User: The target is a putative addiction module antidote protein from bacteria. Its sequence is: MAKKTKKPYREHDADFVTRLKDPEFAYEYLKATLDEKDMPEVFMDALSHVAKAKGVREIATETKLNRENLYKLLSKDGNPTLSSLYSILDALGLKLSLEPKKKAI

The starting binder is a nanobody, numbered sequentially rather than by an antibody scheme: EVQLVESGGGVVQPGGSLRLSCAASGFTFSEEIMSWVRQAPGKGPEWVSSIAHKGIMTLYADSVKGRFTISRDNSKNTLYLQMNSLRPEDTALYYCAKEDLEEATYDYSSQGTLVTVSS

The predicted pose of the binder on its target:
């Protein structure tokens, strides 16, 4: 028998959202989306998760982006400029890089 | 309204297996991070496992790695926990919970289903 219930106390260090505050885990989380069929939506969802866990206000300060605009850029249908994406990633301790596609035999 | 309904608990011998289910409604399940939490008698809550939206990543407490598998079926709005090689110390009330990303808390939890591992 189930019903709506109140929030429990969270156990912390192994909890997903607490881990998203760690830049190395955030990197792995974002990286995991790159192989998904639903790009770019899956990546943008993950980026939104990381930004919210770290703190949208803090990221807005570091990127010099308006906080309201940052929420819009990170929405499901957000389409940030390359400059804005670069700034957000930099604030998260990340940078863009390219790898050539390798054609399998 | 958000509802989380768990099932699948019971009594099992050491080394046995159980599968827990958690049916969700009242929110967009596929977009949320979901967790299993347990509470042994006389102890505080202990996080067990989490799964990201669309299942792109899973995490486990060290105490259950290799024995428990979290999964989700977004078409059925259902979260699962497959528990294998159960031990007496896995005895607890198990409940599922939805994470709140900005507050770093669980905003909704199920009532819990009892898992008892004993001879």
């Amino acid at each position: 028998m189930a019903k709506k219930t109140k929030k429990p106390y969270r156990e912390h260090d192994a909890d997903f959202v607490t881990r998203l505050k760690d830049p190395e885990f955030a990197y792995e989380y974002l990286k995991a989306t790159l192989d998904e069929k639903d790009m770019p939506e899956v990546f943008m969802d993950a980026l939104s998760h990381v930004a919210k866990a770290k703190g949208v206000r803090e990221i807005a300060t570091e990127t010099k982006l308006n906080r309201e605009n940052l929420y819009k850029l990170l929405s499901k249908d957000g389409n940030p400029t390359l400059s804005s994406l670069y700034s957000i990633l930099d604030a998260l301790g990340l940078k863009l890089s390219l790898e050539p596609k390798k054609k399998a035999i | 309204e958000v509802q989380l309904v768990e099932s699948g608990g019971g009594v099992v011998q050491p080394g046995g297996s159980l599968r827990l289910s958690c049916a969700a409604s009242g929110f967009t399940f596929s977009e949320e991070i979901m967790s299993w939490v347990r509470q042994a008698p006389g102890k505080g809550p202990e996080w067990v496992s989490s799964i990201a939206h669309k299942g792109i990543m899973t995490l486990y407490a060290d105490s259950v790695k290799g024995r428990f598998t979290i999964s989700r079926d977004n078409s059925k709005n259902t979260l699962y926990l497959q528990m294998n090689s159960l031990r007496p110390e896995d005895t607890a009330l198990y409940y599922c919970a939805k994470e709140d990303l900005e507050e770093a808390t669980y905003d909704y939890s199920s009532q819990g289903t009892l898992v008892t591992v004993s001879s």

Where does it sit?

Model: It covers a largely helical surface and reaches the target's N-terminal stretch. Binder I33, M57 and L59 gather around target F16, binder H53 hydrogen-bonds to target Y29, and the CDR3 loop meets target V17, H49, K52 and Y71. All structures and binding effects here are predictions, not measurements.

User: What does A104→V do in the binder's CDR3?

Model: It is predicted to impair binding severely. Alanine only grazes target V17 and K21. The bulkier valine mutant cannot be placed reliably on the target, so contacts cannot explain the loss.

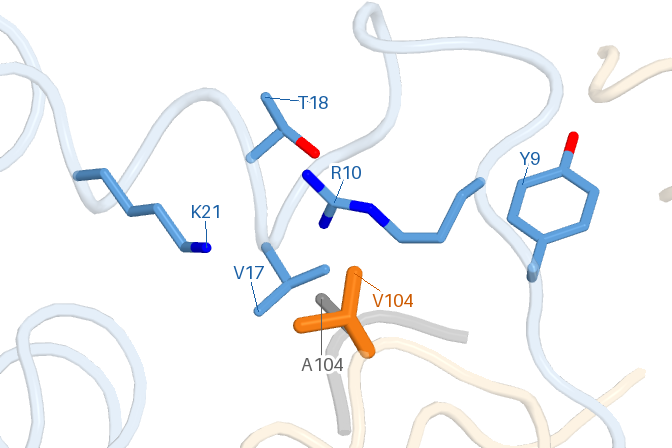
A104→V near target R10, V17 and K21, with the old side chain gray, the new one orange and target residues blue. Here and below, any dashes link polar atoms that lie close in one sampled model; some don't hold up in repeat predictions, and the text doesn't count them.

User: And A104→Y?

Model: This is also a large predicted loss against the starting design. An aromatic ring replaces the small methyl group, and no dependable pose emerges. Branched or ring-shaped side chains may fit poorly here.

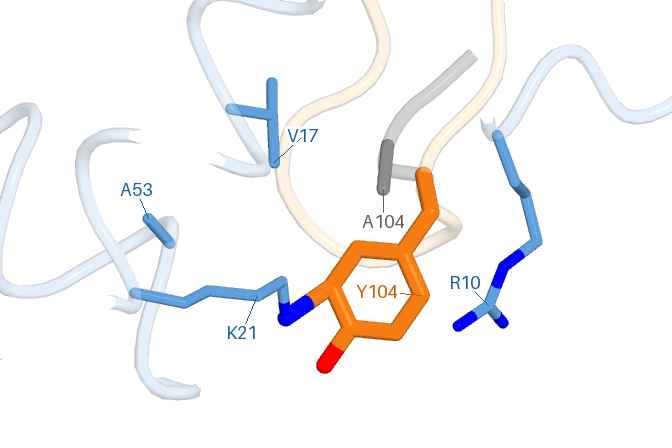
A104→Y with target R10, V17, K21 and A53.

User: What about E31→K, in CDR1?

Model: That swap is predicted to improve binding. Glutamate forms a salt bridge with target K76. Lysine still lies against K76, but pairs with target E41 and D45, and there is a backbone hydrogen bond to target H49. Binder I33 also gains contact with H49, and binder K54 with target V42. Reaching the acidic pair probably helps. This mutant becomes the best design so far.

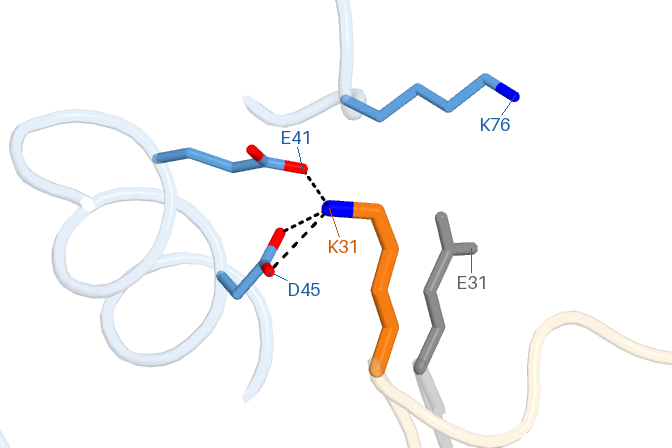
E31→K with target E41, D45 and K76.

User: On that background, how do K31→R, S50→I, Y106→H and Y108→V fare together?

Model: They give a predicted loss. The pose shifts, and arginine pairs with target D77 instead of E41 and D45. Binder I50, bordering CDR2, adds target Y29, but binder I33 and A52 leave target F16. In CDR3, H106 gives up target H12 and A14, and V108 loses target K4. No single swap can be blamed.

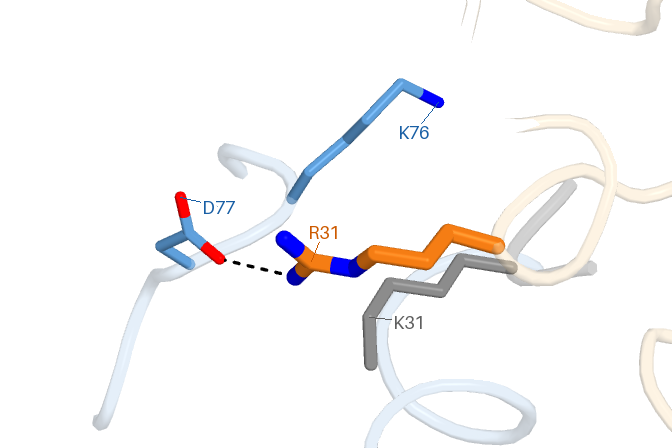
K31→R with target K76 and D77, the old binder laid onto the new pose.

User: What happens with Y106→I alone?

Model: Predicted binding is greatly impaired. Tyrosine rests against target H12 and A14, whereas isoleucine meets target Y9. Binder E99 also loses its contact with target A14 and its hydrogen bond to the target's V17 backbone, suggesting a disturbance that spreads through CDR3.

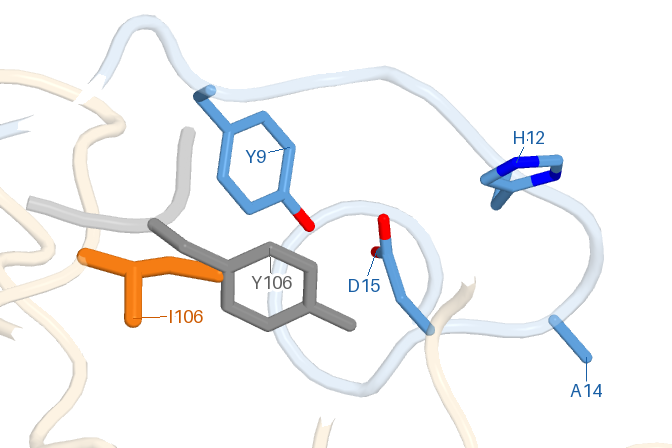
Y106→I with target Y9, H12, A14 and D15.

User: And Y106→F?

Model: The predicted loss is again large. Phenylalanine lacks only tyrosine's hydroxyl, yet the mutant has no trustworthy pose, leaving the cause unclear. The best design so far still carries only E31→K.

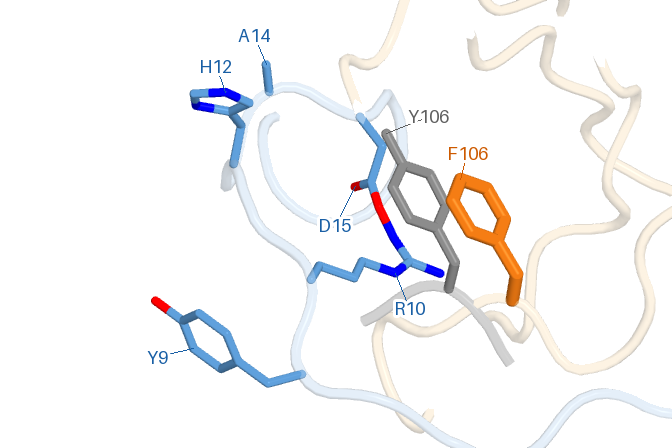
Y106→F with target Y9, R10, H12 and A14.

User: How about K54→Q and L59→I, in and beside CDR2, with E99→W and E102→Y in CDR3?

Model: The set is predicted to impair binding sharply. Glutamine forfeits the salt bridge to target D38, and tryptophan loses glutamate's hydrogen bonds to the backbone of target F16 and V17. Binder I59 adds target D15, while Y102 hydrogen-bonds to target K52 instead of Y71. The lost polar contacts are plausible causes, though none is isolated.

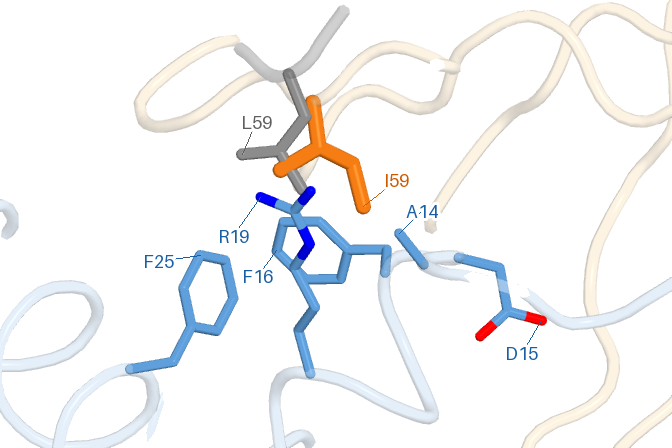
L59→I with target D15, F16, R19 and F25.

User: What does D107→E do, late in CDR3?

Model: Predicted binding is essentially unchanged. Aspartate only brushes target K6, K7 and P8, and the longer glutamate keeps the charge without finding a lasting partner. The swap is not kept.

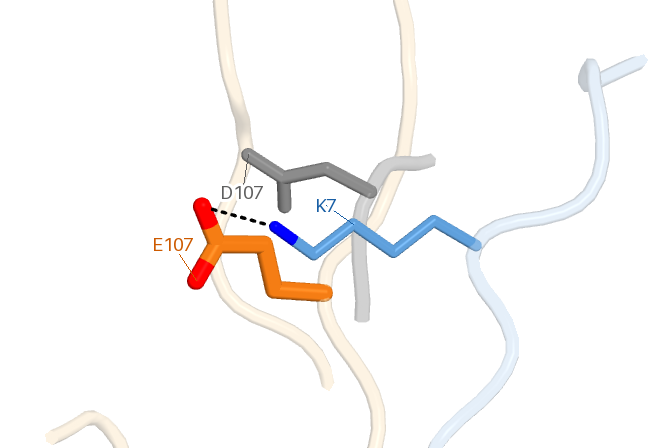
D107→E with target K7.

User: What about A52→D, K54→L and M57→F in CDR2, plus A104→Q?

Model: Together they bring a predicted gain. In a shifted pose, phenylalanine keeps methionine's contacts with target F16, F25 and Y29 and adds E28 and A32; a ring plausibly suits that aromatic cluster. Leucine gives up the salt bridge to target D38 and lies against target E36 and V42. Aspartate, like alanine, touches F16 and Y29.

Glutamine settles against target V17, which alanine only skims. It may be more adaptable than valine or tyrosine, though the background differs. This mutant cannot apportion the credit, and all four swaps join K31 in the best design so far.

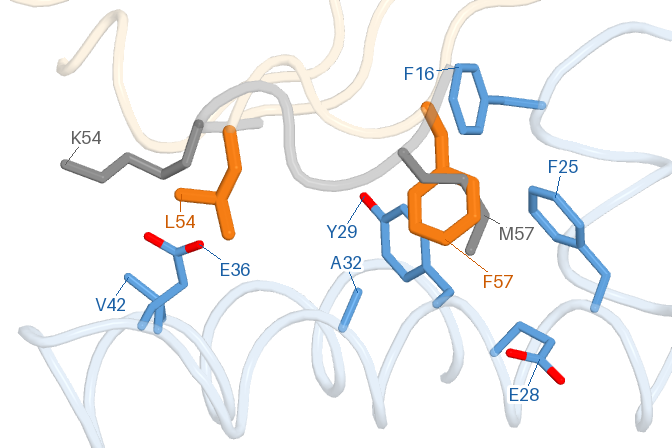
M57→F and K54→L with target F16, F25, Y29, E36 and V42.

User: From there, what follows from D52→S, L54→Y, T58→K and Q104→A?

Model: They are predicted to impair binding. Serine retains target F16 and Y29, and binder position 58 has no stable contact either way. Tyrosine keeps target V42 but loses E36, while alanine loosens the contact with target V17. Poorer packing at binder positions 54 and 104 may be responsible.

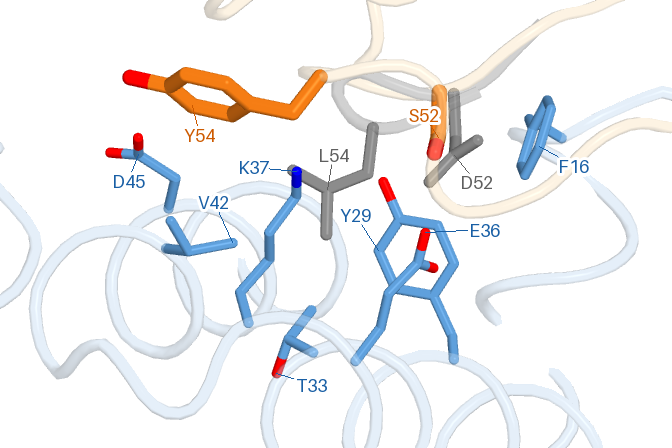
L54→Y and D52→S with target F16, Y29, E36 and V42.

User: And the single reversal L54→K?

Model: The result is a predicted loss. Lysine recovers the salt bridge to target D38 and still touches target V42, but leaves E36. This isolates leucine as the better residue in this background, perhaps because nonpolar packing is worth more here than a charge pair competing with water. Binder L54 stays.

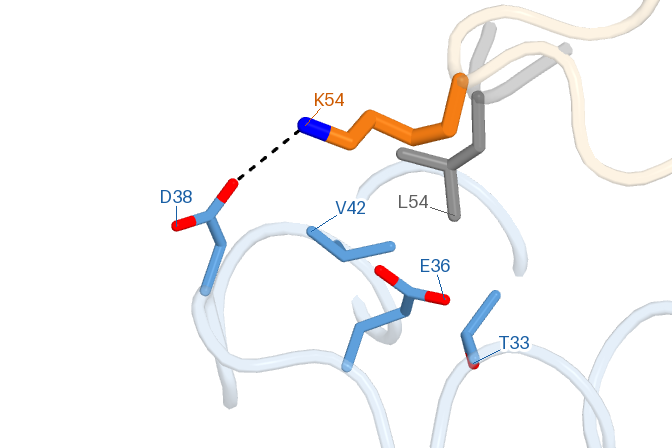
L54→K with target T33, E36, D38 and V42.

User: What does E102→K do?

Model: It causes a large predicted loss. Both side chains hydrogen-bond to target Y71, but lysine loses glutamate's contact with target K52. Placing a positive charge near that target lysine is the likely problem.

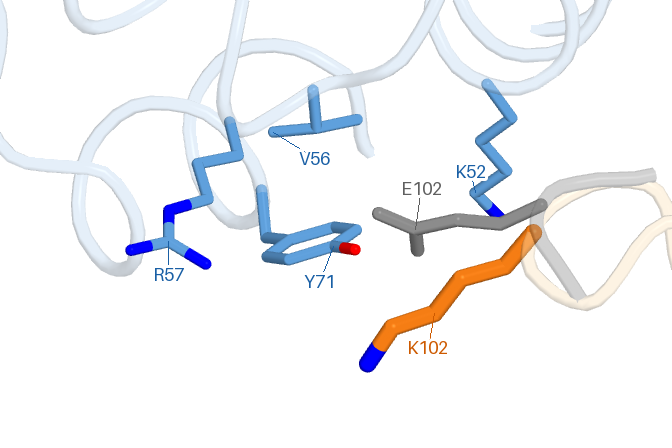
E102→K with target K52, V56, R57 and Y71.

User: How does Y106→A fare?

Model: Binding is predicted to stay about the same. In this pose, tyrosine lies along target T5, K7 and P8, with a main-chain hydrogen bond to T5. Alanine merely grazes target K7 and R10, and binder L4, Y108 and S109 lose contacts with the target's N-terminus. Those contacts apparently add little. The earlier losses at position 106 arise in a different pose, which may account for the contrast. Tyrosine is retained.

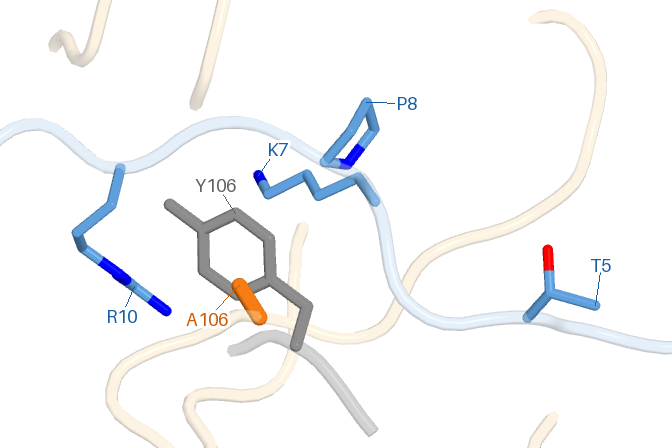
Y106→A with target T5, K7, P8 and R10.

User: What about L59→M?

Model: It makes no appreciable predicted difference. Methionine preserves leucine's contacts with target D15, F16 and R19 and adds F25. Either nonpolar chain seems adequate, and leucine stays.

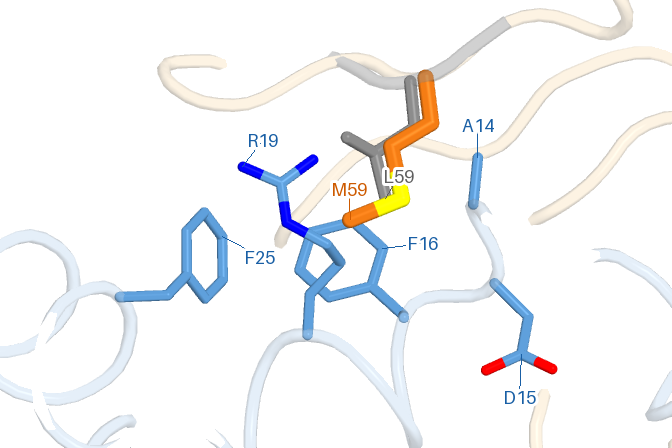
L59→M with target D15, F16, R19 and F25.

User: And L101→I, in CDR3?

Model: The predicted effect is neutral. Both isomers touch target V17 and H49, with isoleucine trading target L20 for K52 and A53. The surface appears to accept either shape, and the best design so far is unchanged.

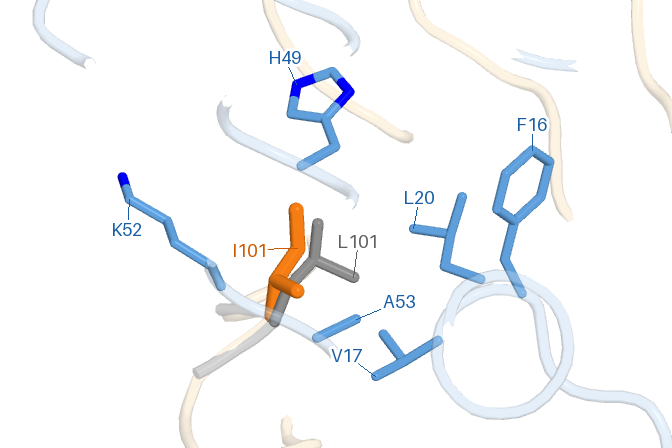
L101→I with target V17, L20, H49, K52 and A53.

User: What happens with F57→W, L59→K, Q104→V and T105→I?

Model: They are predicted to impair binding heavily. Beforehand, binder F57 and L59 cover target F16, Q104 meets target V17, and T105 skims target T5 and K7. The mutant yields no reliable pose to compare. A larger ring, a new charge beside F16 or branching in CDR3 could each contribute.

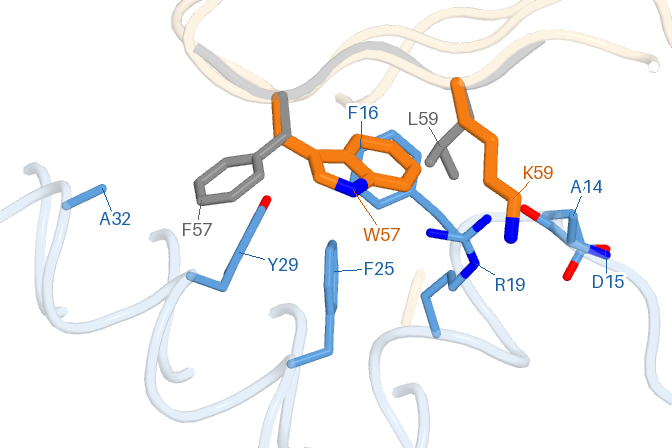
F57→W and L59→K with target F16, R19, F25 and Y29, the mutant laid onto the earlier design's pose.

User: Which design is best overall?

Model: The one carrying E31→K, A52→D, K54→L, M57→F and A104→Q. It shows a large predicted gain over the start, with moderate confidence in its modelled interface. Its sequence is: EVQLVESGGGVVQPGGSLRLSCAASGFTFSKEIMSWVRQAPGKGPEWVSSIDHLGIFTLYADSVKGRFTISRDNSKNTLYLQMNSLRPEDTALYYCAKEDLEEQTYDYSSQGTLVTVSS

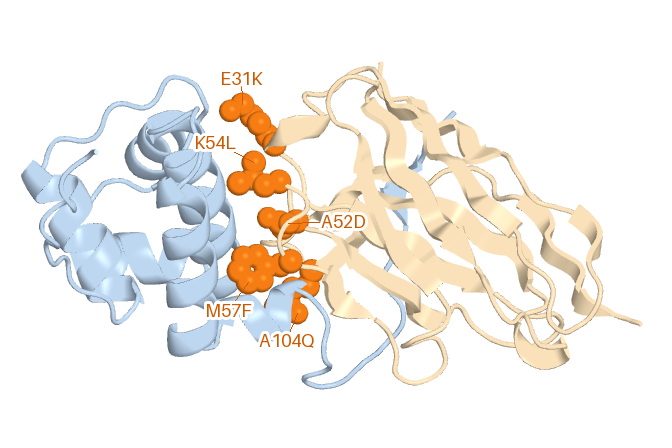
The final complex, with the target pale blue, the binder pale orange and side chains that differ from the start as orange spheres.

User: What does this target want from a binder?

Model: The predictions favor nonpolar cover over target F16, F25 and Y29, supplied by binder I33, F57 and leucine or methionine at 59, with binder H53 hydrogen-bonding to Y29. They also favor leucine at binder 54 against target V42, and leucine or isoleucine at 101 against target V17 and H49. Binder D52, F57 and Q104 are supported only as part of a group.

Around that core, the preferred charges are lysine at binder 31, facing target D45, and glutamate at 102, beside target K52 and Y71. Contacts with the target's N-terminus seem to matter less in the final pose.

The predictions argue against lysine at binder 54 or 102, and against valine or tyrosine at 104. Binder Y106 is safest left alone: alanine is tolerated in the final pose, but isoleucine and phenylalanine bring large predicted losses in the earlier one.